Substitutions in an antibody Fv against a stress-response A/B barrel protein

The target was a stress-response A/B barrel domain-containing protein from Bacillota.

Target sequence: MIKHVSVFTLKDKSEIKHFVEMLEEVGKNCPLIIKSEVGVNIGEQPPVGPHFGDVIQIVEFSNLIDLQKYPQSKEHQKLLMDGTEMETVTAIDYII

Starting Fv, with heavy (HC) and light (LC) chains each numbered sequentially: VH: QVHLQQSGAELLRPGTSVKMSCKASGYTFTLFGIGWTKQRPGHGLEWIGDIAPLYGITNYNEKFKGKATLTADKSSSTAYMQFSSLTSEDSAIYYCARGTIHFNPAGTLIYWGQGTSVTVSS VL: DIILTQDELSNPVTSGESVSISCRSSKSPDEDDDDDELNWFLQRPGQSPQLLIYLTDERASGVSDRFSGSGSGTDFTLEISRVKAEDVGVYYCQQYEGDTITFGGGTKLEIK

Modelled complex:
Amino acid sequence: MIKHVSVFTLKDKSEIKHFVEMLEEVGKNCPLIIKSEVGVNIGEQPPVGPHFGDVIQIVEFSNLIDLQKYPQSKEHQKLLMDGTEMETVTAIDYII
Amino acid sequence: QVHLQQSGAELLRPGTSVKMSCKASGYTFTLFGIGWTKQRPGHGLEWIGDIAPLYGITNYNEKFKGKATLTADKSSSTAYMQFSSLTSEDSAIYYCARGTIHFNPAGTLIYWGQGTSVTVSS
Amino acid sequence: DIILTQDELSNPVTSGESVSISCRSSKSPDEDDDDDELNWFLQRPGQSPQLLIYLTDERASGVSDRFSGSGSGTDFTLEISRVKAEDVGVYYCQQYEGDTITFGGGTKLEIK
Repeated sequence: MIKHVSVFTLKDKSEIKHFVEMLEEVGKNCPLIIKSEVGVNIGEQPPVGPHFGDVIQIVEFSNLIDLQKYPQSKEHQKLLMDGTEMETVTAIDYII
Repeated sequence: QVHLQQSGAELLRPGTSVKMSCKASGYTFTLFGIGWTKQRPGHGLEWIGDIAPLYGITNYNEKFKGKATLTADKSSSTAYMQFSSLTSEDSAIYYCARGTIHFNPAGTLIYWGQGTSVTVSS
Repeated sequence: DIILTQDELSNPVTSGESVSISCRSSKSPDEDDDDDELNWFLQRPGQSPQLLIYLTDERASGVSDRFSGSGSGTDFTLEISRVKAEDVGVYYCQQYEGDTITFGGGTKLEIK
């Protein structure tokens, strides 16, 4: 089992709600994803470090092969083609 | 808002090299790959390769390995393609385009530059 | 390597009619049960390519609903309804296999 964690900082914060809905659709519809969780930064704490994310997605894949297929999946491509622009994206993968 | 500005037309002799540029604006340069295509009159579009600027990771069409060299300069938000050992077969319009995937491979090429015309005279 | 084959249109098209442009792929039809990532581009005279359709049937942002894509396995079609003068150009299909990108040879659309 592999966790893929992505932290997104949007260029336009008014798009956060829409982007969350798109991430939830990816998690629901992508056959490669076993589990998905989407969160919005509550923003009540001072930022720590040089970057402060707006949205997090945590997804679970069965194996490394499925993780490597995910960027080219139909659902991931639709996410990126929607046109929500990111200031930064940070991702980490770990084994569970 | 996403814009790719390519370098101007080149007239070159056979056996020389050319390095053309693709300056990106309107987005965070390191988040997306840049793909390159060749278009000869009557031959359609041909994919050369792509580069993920963050770490300079490249993919090449096997046909262009050793011929094309893709690089990127993060500080200037500029991608480069160098062609070596020019022949008349290299006379074409060359496009850069931004992909849809944050890293390598570039994904779907959606935002295209205006093209760089290369003419190799005999 | 994938080979994408596009047929020529035999004659210029009458404005206002519909046209179908075909693309056939040498890629294995049983590779995935997911739709293959076949894209369509239009290159108008003197212009850069423009993405029309991605993921076989998804219209890119700002593309008229007169354009629709379909297909599965190895056979793909771009449909253009109510053809207009602005649709004149060359249509390319494009597909991935792993890291490899292949374009079709192009289909020229002309209007009478």

All structures and changes in binding were predicted by computation, and none was confirmed by measurement.

(1) Once HC R98N and LC Y54N were introduced into the starting design, the first template, the predicted interaction weakened greatly. LC Tyr54, a framework residue, had rested against target Met81, while HC Arg98 in CDR-H3 had grazed target Glu85. The mutant could not be placed reliably and was dropped. Losing an aromatic surface beside methionine was a plausible cost, though inseparable from the loss of the arginine.

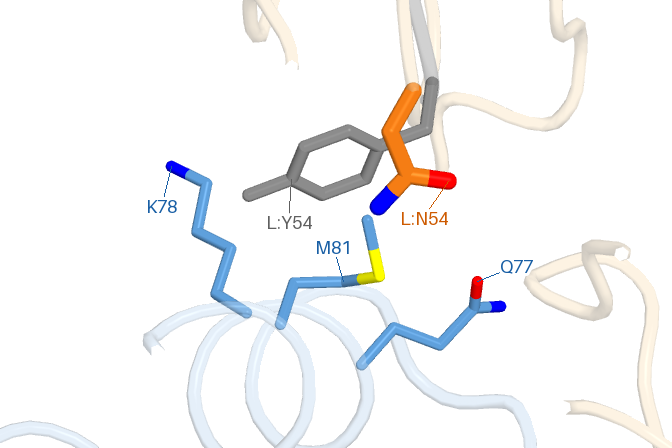
LC Y54N overlaid on the template's pose near target Gln77, Lys78 and Met81, with the old side chain gray, the new one orange and target residues blue. Each close-up shows one of several predicted models, with close polar atoms joined by dashes; the discussion ignores those that don't recur across predictions.

(2) HC Y27K with LC Y54D made predicted binding much weaker, and the template was kept. HC Tyr27 in CDR-H1 had only brushed target Lys11 and Glu85. No dependable complex emerged, but a short, charged aspartate was probably a poor replacement for LC Tyr54 beside the nonpolar target Met81.

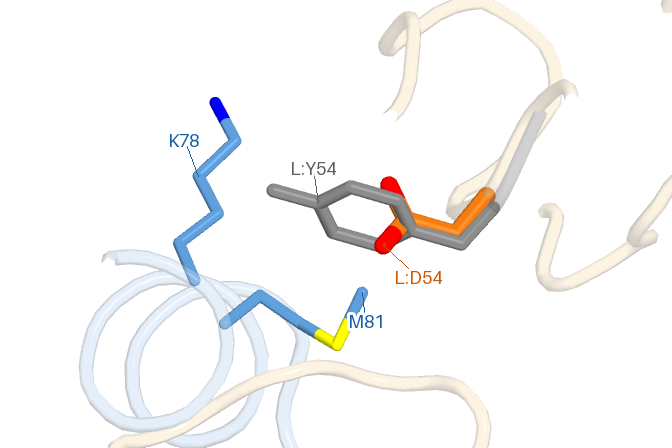
LC Y54D overlaid on the template's pose, with target Lys78 and Met81.

(3) With HC I101R and LC D34S in the sequence, expected affinity was far lower. HC Ile101 in CDR-H3 had lain against target Pro71, whereas LC Asp34 in CDR-L1 had no stable partner. A long, charged arginine may have suited the proline ring poorly, although the mutant's position was too uncertain to show this. Neither substitution was retained.

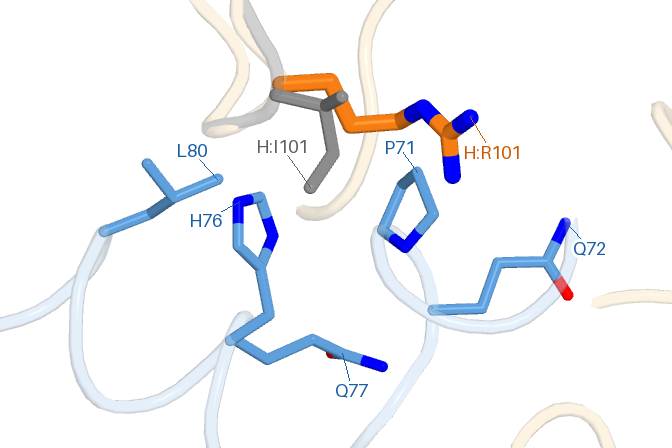
HC I101R with target Pro71, Gln72, His76, Gln77 and Leu80.

(4) The mutant carrying HC Y27F and LC Y54F looked, in prediction, like a much worse binder than the template and was discarded. Both rings survived, and only their hydroxyls were removed, yet no credible binding mode was found. At least one hydroxyl may therefore have mattered, but the template's contacts, with target Lys11 and Glu85 for HC Tyr27 and target Met81 for LC Tyr54, did not explain why.

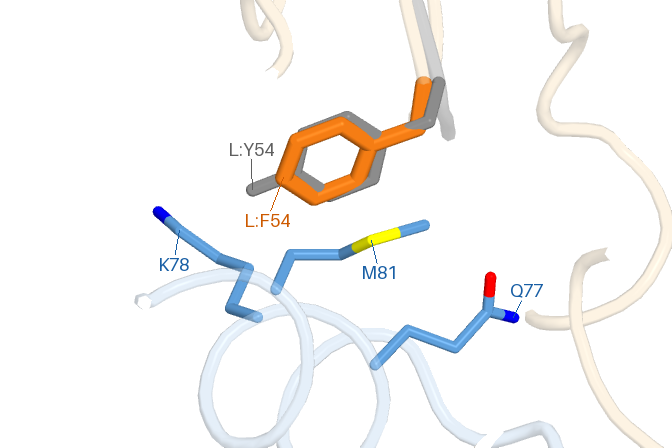
LC Y54F with target Gln77, Lys78 and Met81.

(5) Once HC T28V and LC D34G were introduced, the modelled interaction weakened, and the template stood. HC Thr28 in CDR-H1 had formed a hydrogen bond to the backbone of target Glu87, which valine, similar in shape but lacking a hydroxyl, could not reproduce through its side chain. This was a likely cost, although the mutant had no reliable pose, and glycine at the noncontacting LC position 34 might also have loosened its loop.

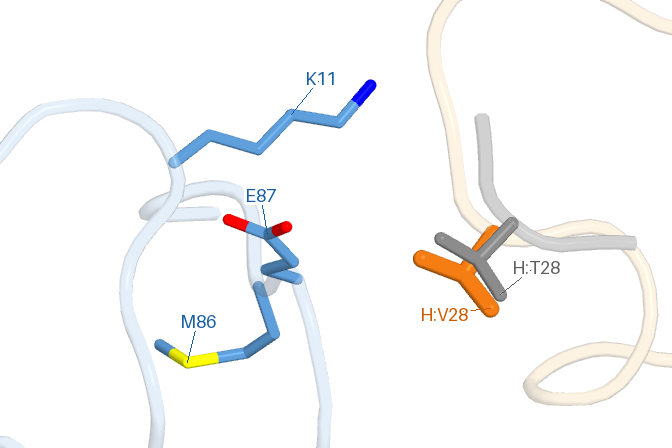
HC T28V with target Lys11, Met86 and Glu87.

(6) HC R98E with LC E37Y made computed binding far weaker, and neither was kept. LC Glu37 in CDR-L1 had marginal contact with target Gln72 and Lys74. The mutant's placement was unresolved, but reversing the charge of HC Arg98 near target Glu85, and removing an acid near target Lys74, could both have been electrostatically unfavorable.

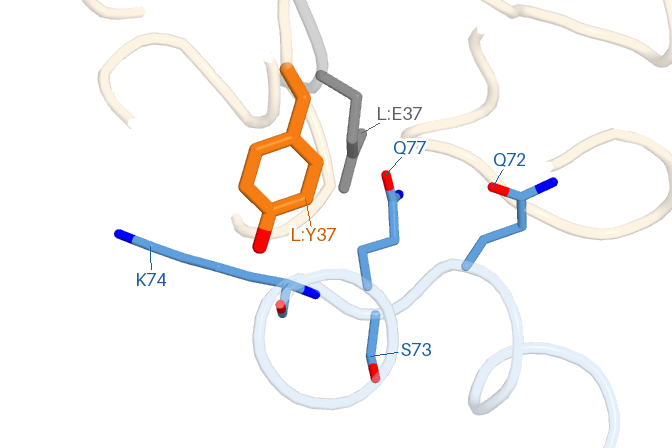
LC E37Y overlaid on the template's pose, with target Gln72, Ser73, Lys74 and Gln77.

(7) With HC N104G and LC L55F in the sequence, predicted affinity was higher, and this mutant became the template. In CDR-L2, LC Leu55 had contacted target Lys74, Gln77 and Lys78, whereas the phenylalanine lay against target Ser73 and Lys74. HC position 104 in CDR-H3 had no persistent contact before or after. Elsewhere, HC Phe32 met target Leu80, and both HC Thr100 and the backbone of HC Thr108 gained hydrogen bonds to target Gln77. The ring's placement or the glycine's flexibility may have let CDR-H3 settle against the helix, but neither substitution was tested alone.

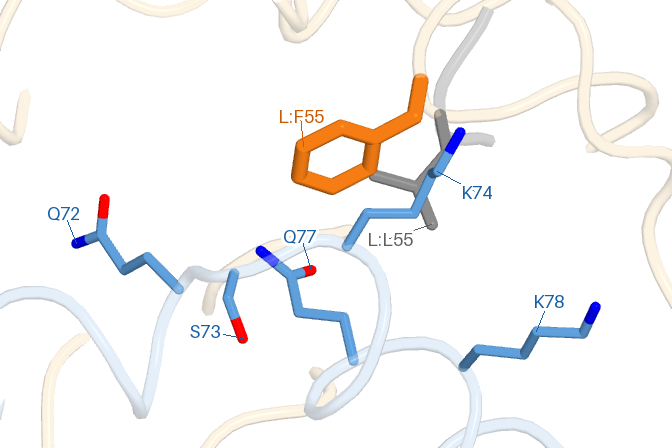
LC L55F with target Gln72, Ser73, Lys74, Gln77 and Lys78.

(8) The mutant combining LC E37I with the reversion LC F55L was predicted to be a worse binder than the template and was set aside. The leucine recovered its former contacts, and the isoleucine reached target Lys74, where glutamate had only skimmed target Gln72. LC Asp36 gained a salt bridge to target Lys74, and the HC Gly26 backbone a hydrogen bond to target Lys11. These apparently did not offset the lost hydrogen bonds from HC Thr28 to the target Met86 backbone and from HC Thr100 to target Gln77, or the separation of HC Phe32 from target Leu80.

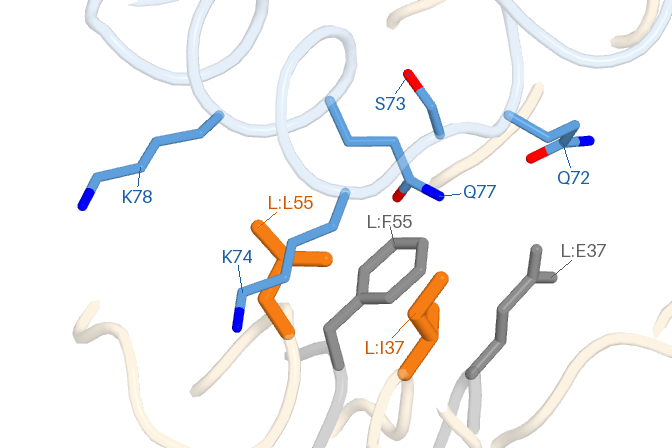
LC F55L and LC E37I with target Gln72, Ser73, Lys74, Gln77 and Lys78.

(9) HC G26L with LC F55R made modelled binding much weaker, leaving the template unchanged. HC Gly26 in CDR-H1 had lightly touched target Glu85, and LC Phe55 had covered target Ser73 and Lys74. No trustworthy complex was obtained. Arginine may have been repelled by the lysine, or leucine may have disfavored a backbone conformation open to glycine.

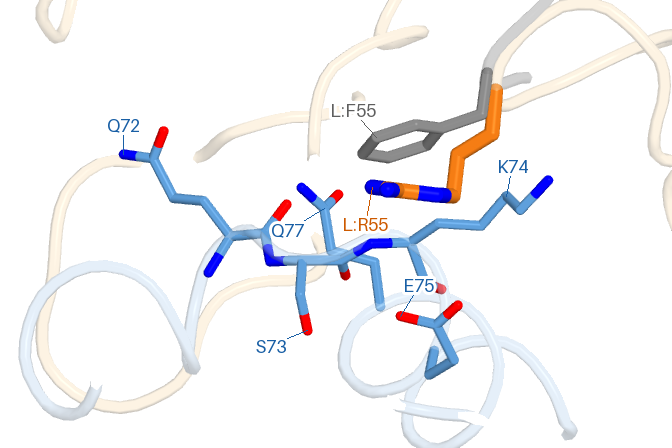
LC F55R overlaid on the template's pose, with target Gln72, Ser73, Lys74, Glu75 and Gln77.

(10) Once HC T28V and HC I101L were introduced, the predicted interaction weakened sharply, and both were rejected. HC Val28 merely leaned on target Glu87, where threonine had bonded to the backbone of target Met86 and Glu87. HC Leu101 kept target Gln72 but lost Pro71. LC Tyr54 gained contact with target Gln77 and LC Asp57 a salt bridge to target Lys74, but HC Phe32 left target Leu80, and HC Thr100 and Thr108 lost their hydrogen bonds to target Gln77. Even substitutions that preserved size thus appeared able to unsettle the wider interface.

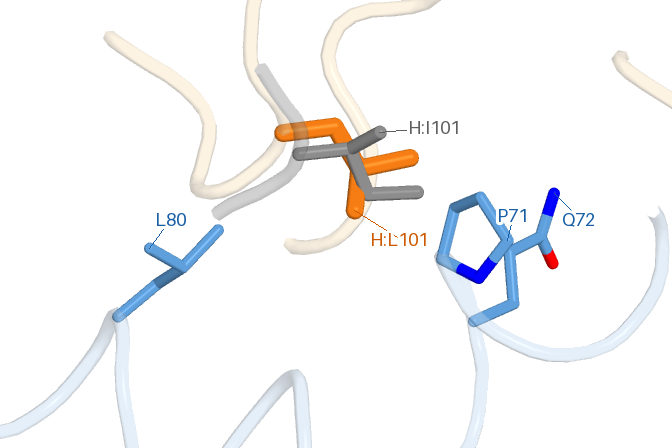
HC I101L with target Pro71, Gln72 and Leu80.

(11) With HC T28N and HC T100S in the sequence, computed affinity was higher, and the pair entered the template. HC Asn28 retained the hydrogen bond to the backbone of target Glu87, though not that to Met86. In CDR-H3, HC Ser100 preserved threonine's bond to target Gln77 and its contact with Met81, and also fitted closely against Gln77. HC Ile101 now touched that glutamine, LC Glu37 hydrogen-bonded to it, and HC Val2 reached target Glu85, while LC Leu51 lost target Met81 and LC Phe55 lost target Ser73. Removing a methyl group may have allowed a closer fit around target Gln77, although the two substitutions could not be credited separately.

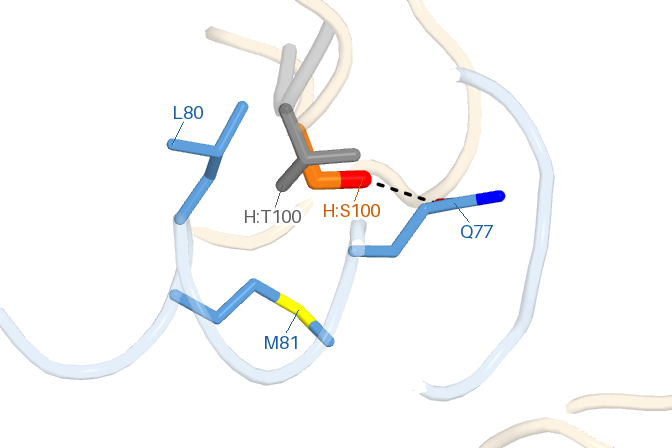
HC T100S with target Gln77, Leu80 and Met81.

(12) The HC P105G and LC E37L mutant looked like a worse binder than the template when modelled, and was not pursued. LC Glu37 had hydrogen-bonded to target Gln77, and HC Pro105 in CDR-H3 had grazed target Gln72. Neither replacement held a consistent contact. The missing bond, a more mobile loop, or both could have accounted for the decline.

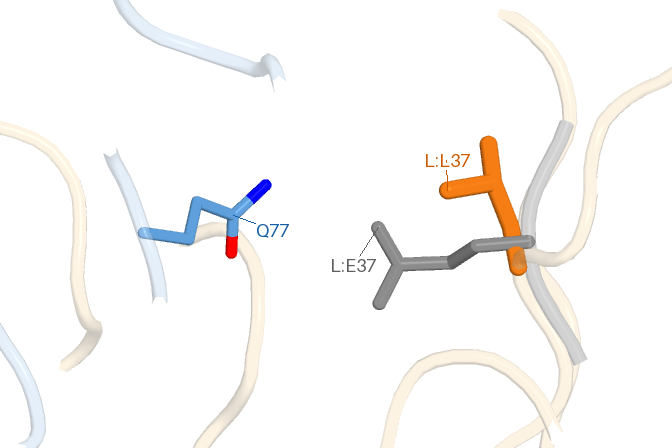
LC E37L with target Gln77.

(13) Once HC F32Y and HC A106R were introduced, the computed interaction weakened, and the template was retained. In CDR-H1, HC Phe32 had sat against target Leu80, whereas tyrosine only brushed target Glu85, perhaps because its hydroxyl was poorly accommodated beside leucine. HC Arg106 in CDR-H3 made slight contact with target Gln72, where alanine had no steady partner. HC Ser100 and Ile101 also lost their close fit against target Gln77.

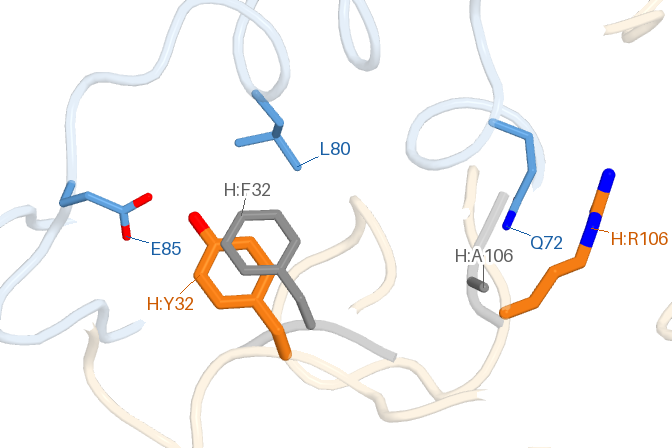
HC F32Y and HC A106R with target Gln72, Leu80 and Glu85.

(14) LC D34Y with LC E37L made predicted binding weaker, and neither was carried forward. LC Tyr34 just reached target Gln72 and Ser73 from a previously noncontacting position, while LC Leu37 replaced the hydrogen bond to target Gln77 with a glancing contact. LC Phe55 gained target Lys78, but HC Thr108 lost its hydrogen bonds to target Gln77 and HC Ser100 its close fit there. The polar network around this glutamine again seemed important.

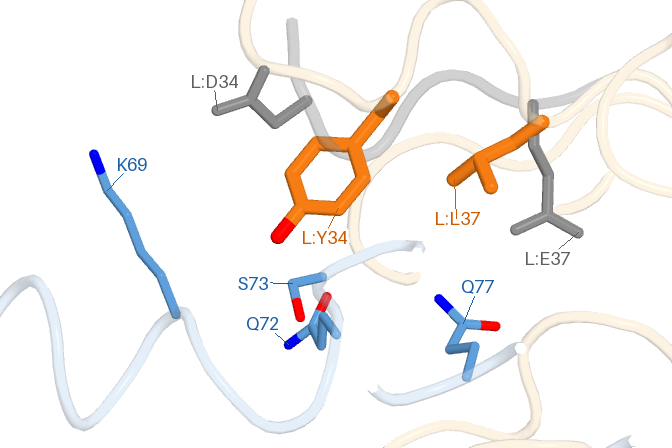
LC D34Y and LC E37L, with the template overlaid on the mutant's pose, near target Lys69, Gln72, Ser73 and Gln77.

(15) With HC F32Y and HC H102S in the sequence, expected affinity was much lower, so the template remained. HC Phe32 and the CDR-H3 residue HC His102 had both rested on target Leu80. The mutant could not be positioned with confidence, but making one ring more polar and removing the other plausibly left that leucine poorly covered.

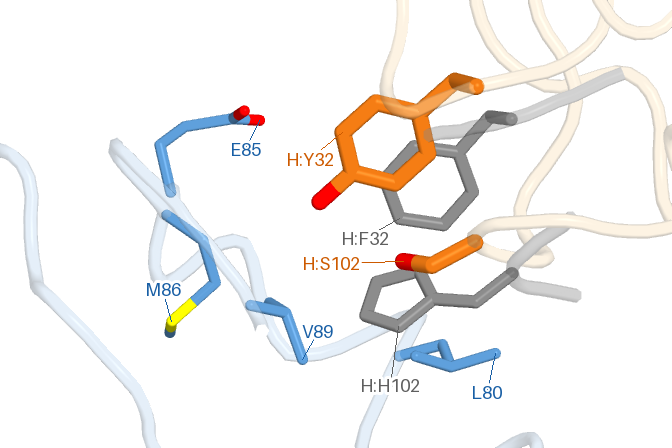
HC F32Y and HC H102S with target Leu80, Glu85, Met86 and Val89.

(16) The HC H102S and LC F55L mutant was predicted to be a far worse binder than the template and was discarded. It lacked the rings that had met target Leu80 and Lys74, respectively, and yielded no well-defined complex. Both mutants containing HC H102S fared very poorly, suggesting that serine was too small, although each carried another substitution.

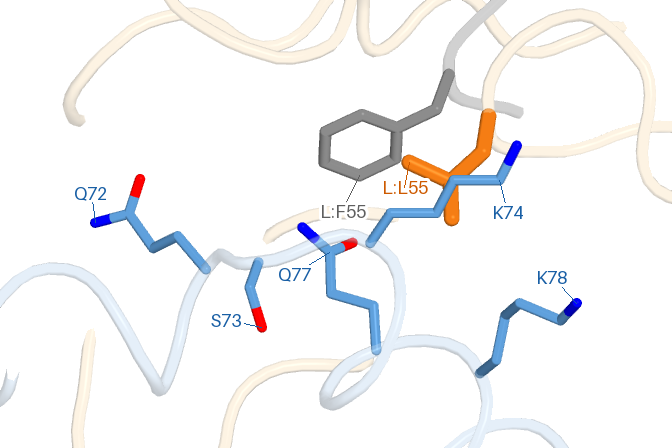
LC F55L with target Gln72, Ser73, Lys74, Gln77 and Lys78.

(17) Once HC F32Y and HC I101P were introduced, the modelled interaction weakened greatly, and the template was kept. HC Tyr32 only skimmed target Leu80 and Glu85, and HC Pro101 met target Leu80 in place of Pro71, Gln72 and Gln77. HC His102, LC Tyr54 and LC Phe55 gained target Pro71, Gln77 and Ser73, respectively. However, HC Tyr27 lost target Glu85, and HC Ser100 lost both its bond to and its fit against target Gln77. Proline's constrained backbone may have reshaped CDR-H3.

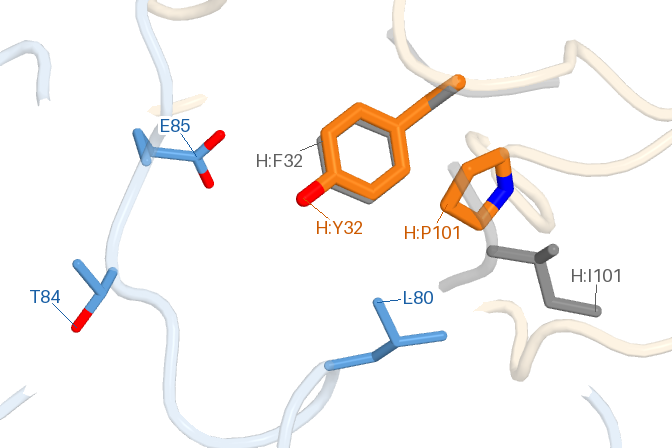
HC I101P and HC F32Y, with the template overlaid on the mutant's pose, near target Leu80, Thr84 and Glu85.

The best design overall was mutant 11, which carried HC T28N, HC T100S, HC N104G and LC L55F. It was predicted to bind far better than the starting Fv, and its interface was modelled with moderate confidence.

Final sequence: VH: QVHLQQSGAELLRPGTSVKMSCKASGYNFTLFGIGWTKQRPGHGLEWIGDIAPLYGITNYNEKFKGKATLTADKSSSTAYMQFSSLTSEDSAIYYCARGSIHFGPAGTLIYWGQGTSVTVSS VL: DIILTQDELSNPVTSGESVSISCRSSKSPDEDDDDDELNWFLQRPGQSPQLLIYFTDERASGVSDRFSGSGSGTDFTLEISRVKAEDVGVYYCQQYEGDTITFGGGTKLEIK

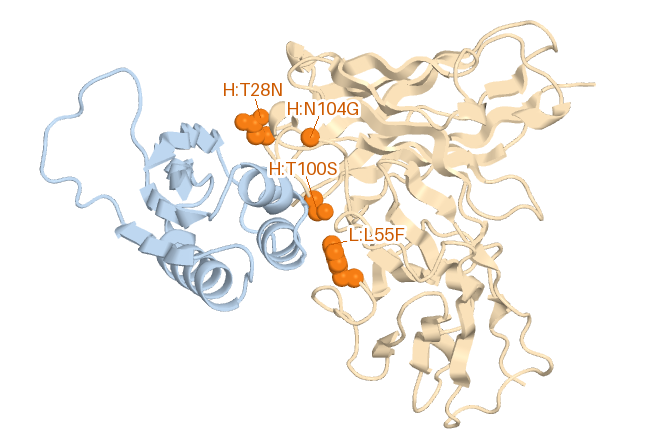
The final complex, with the target pale blue, the binder pale orange and side chains that differ from the start as orange spheres.

Taken together, the predictions favored polar partners for target Gln77 and nonpolar cover for its helical neighbors. The glutamine was hydrogen-bonded by a small hydroxyl residue at HC position 100, by HC Thr108 and by LC Glu37. Around it, the β-branched HC Ile101 met target Pro71 and Gln72, the rings of HC Phe32 and His102 covered target Leu80, and LC Tyr54 and HC Ile110 covered target Met81. Target Lys74 was matched by the aromatic LC Phe55 and the acidic LC Glu58, which also paired with target Lys78. Beyond the helix, the favored design had a hydrogen-bonding side chain at HC position 28 for the target Glu87 backbone, the nonpolar HC Leu31 on target Met86 and Val89, and the basic HC Arg98 opposite target Glu85. Glycine at HC position 104 may have helped indirectly.

The predictions disfavored valine at HC position 28, tyrosine at HC 32, serine at HC 102, hydrophobic or aromatic residues at LC 37, leucine or arginine in place of LC Phe55, and every replacement tried for HC Tyr27, HC Arg98, HC Ile101 and LC Tyr54. Because all substitutions were made in pairs, these preferences remained inferences. The recurring pattern was that new contacts elsewhere did not compensate in predicted binding when hydrogen bonds to target Gln77 or the cover over target Leu80 were lost.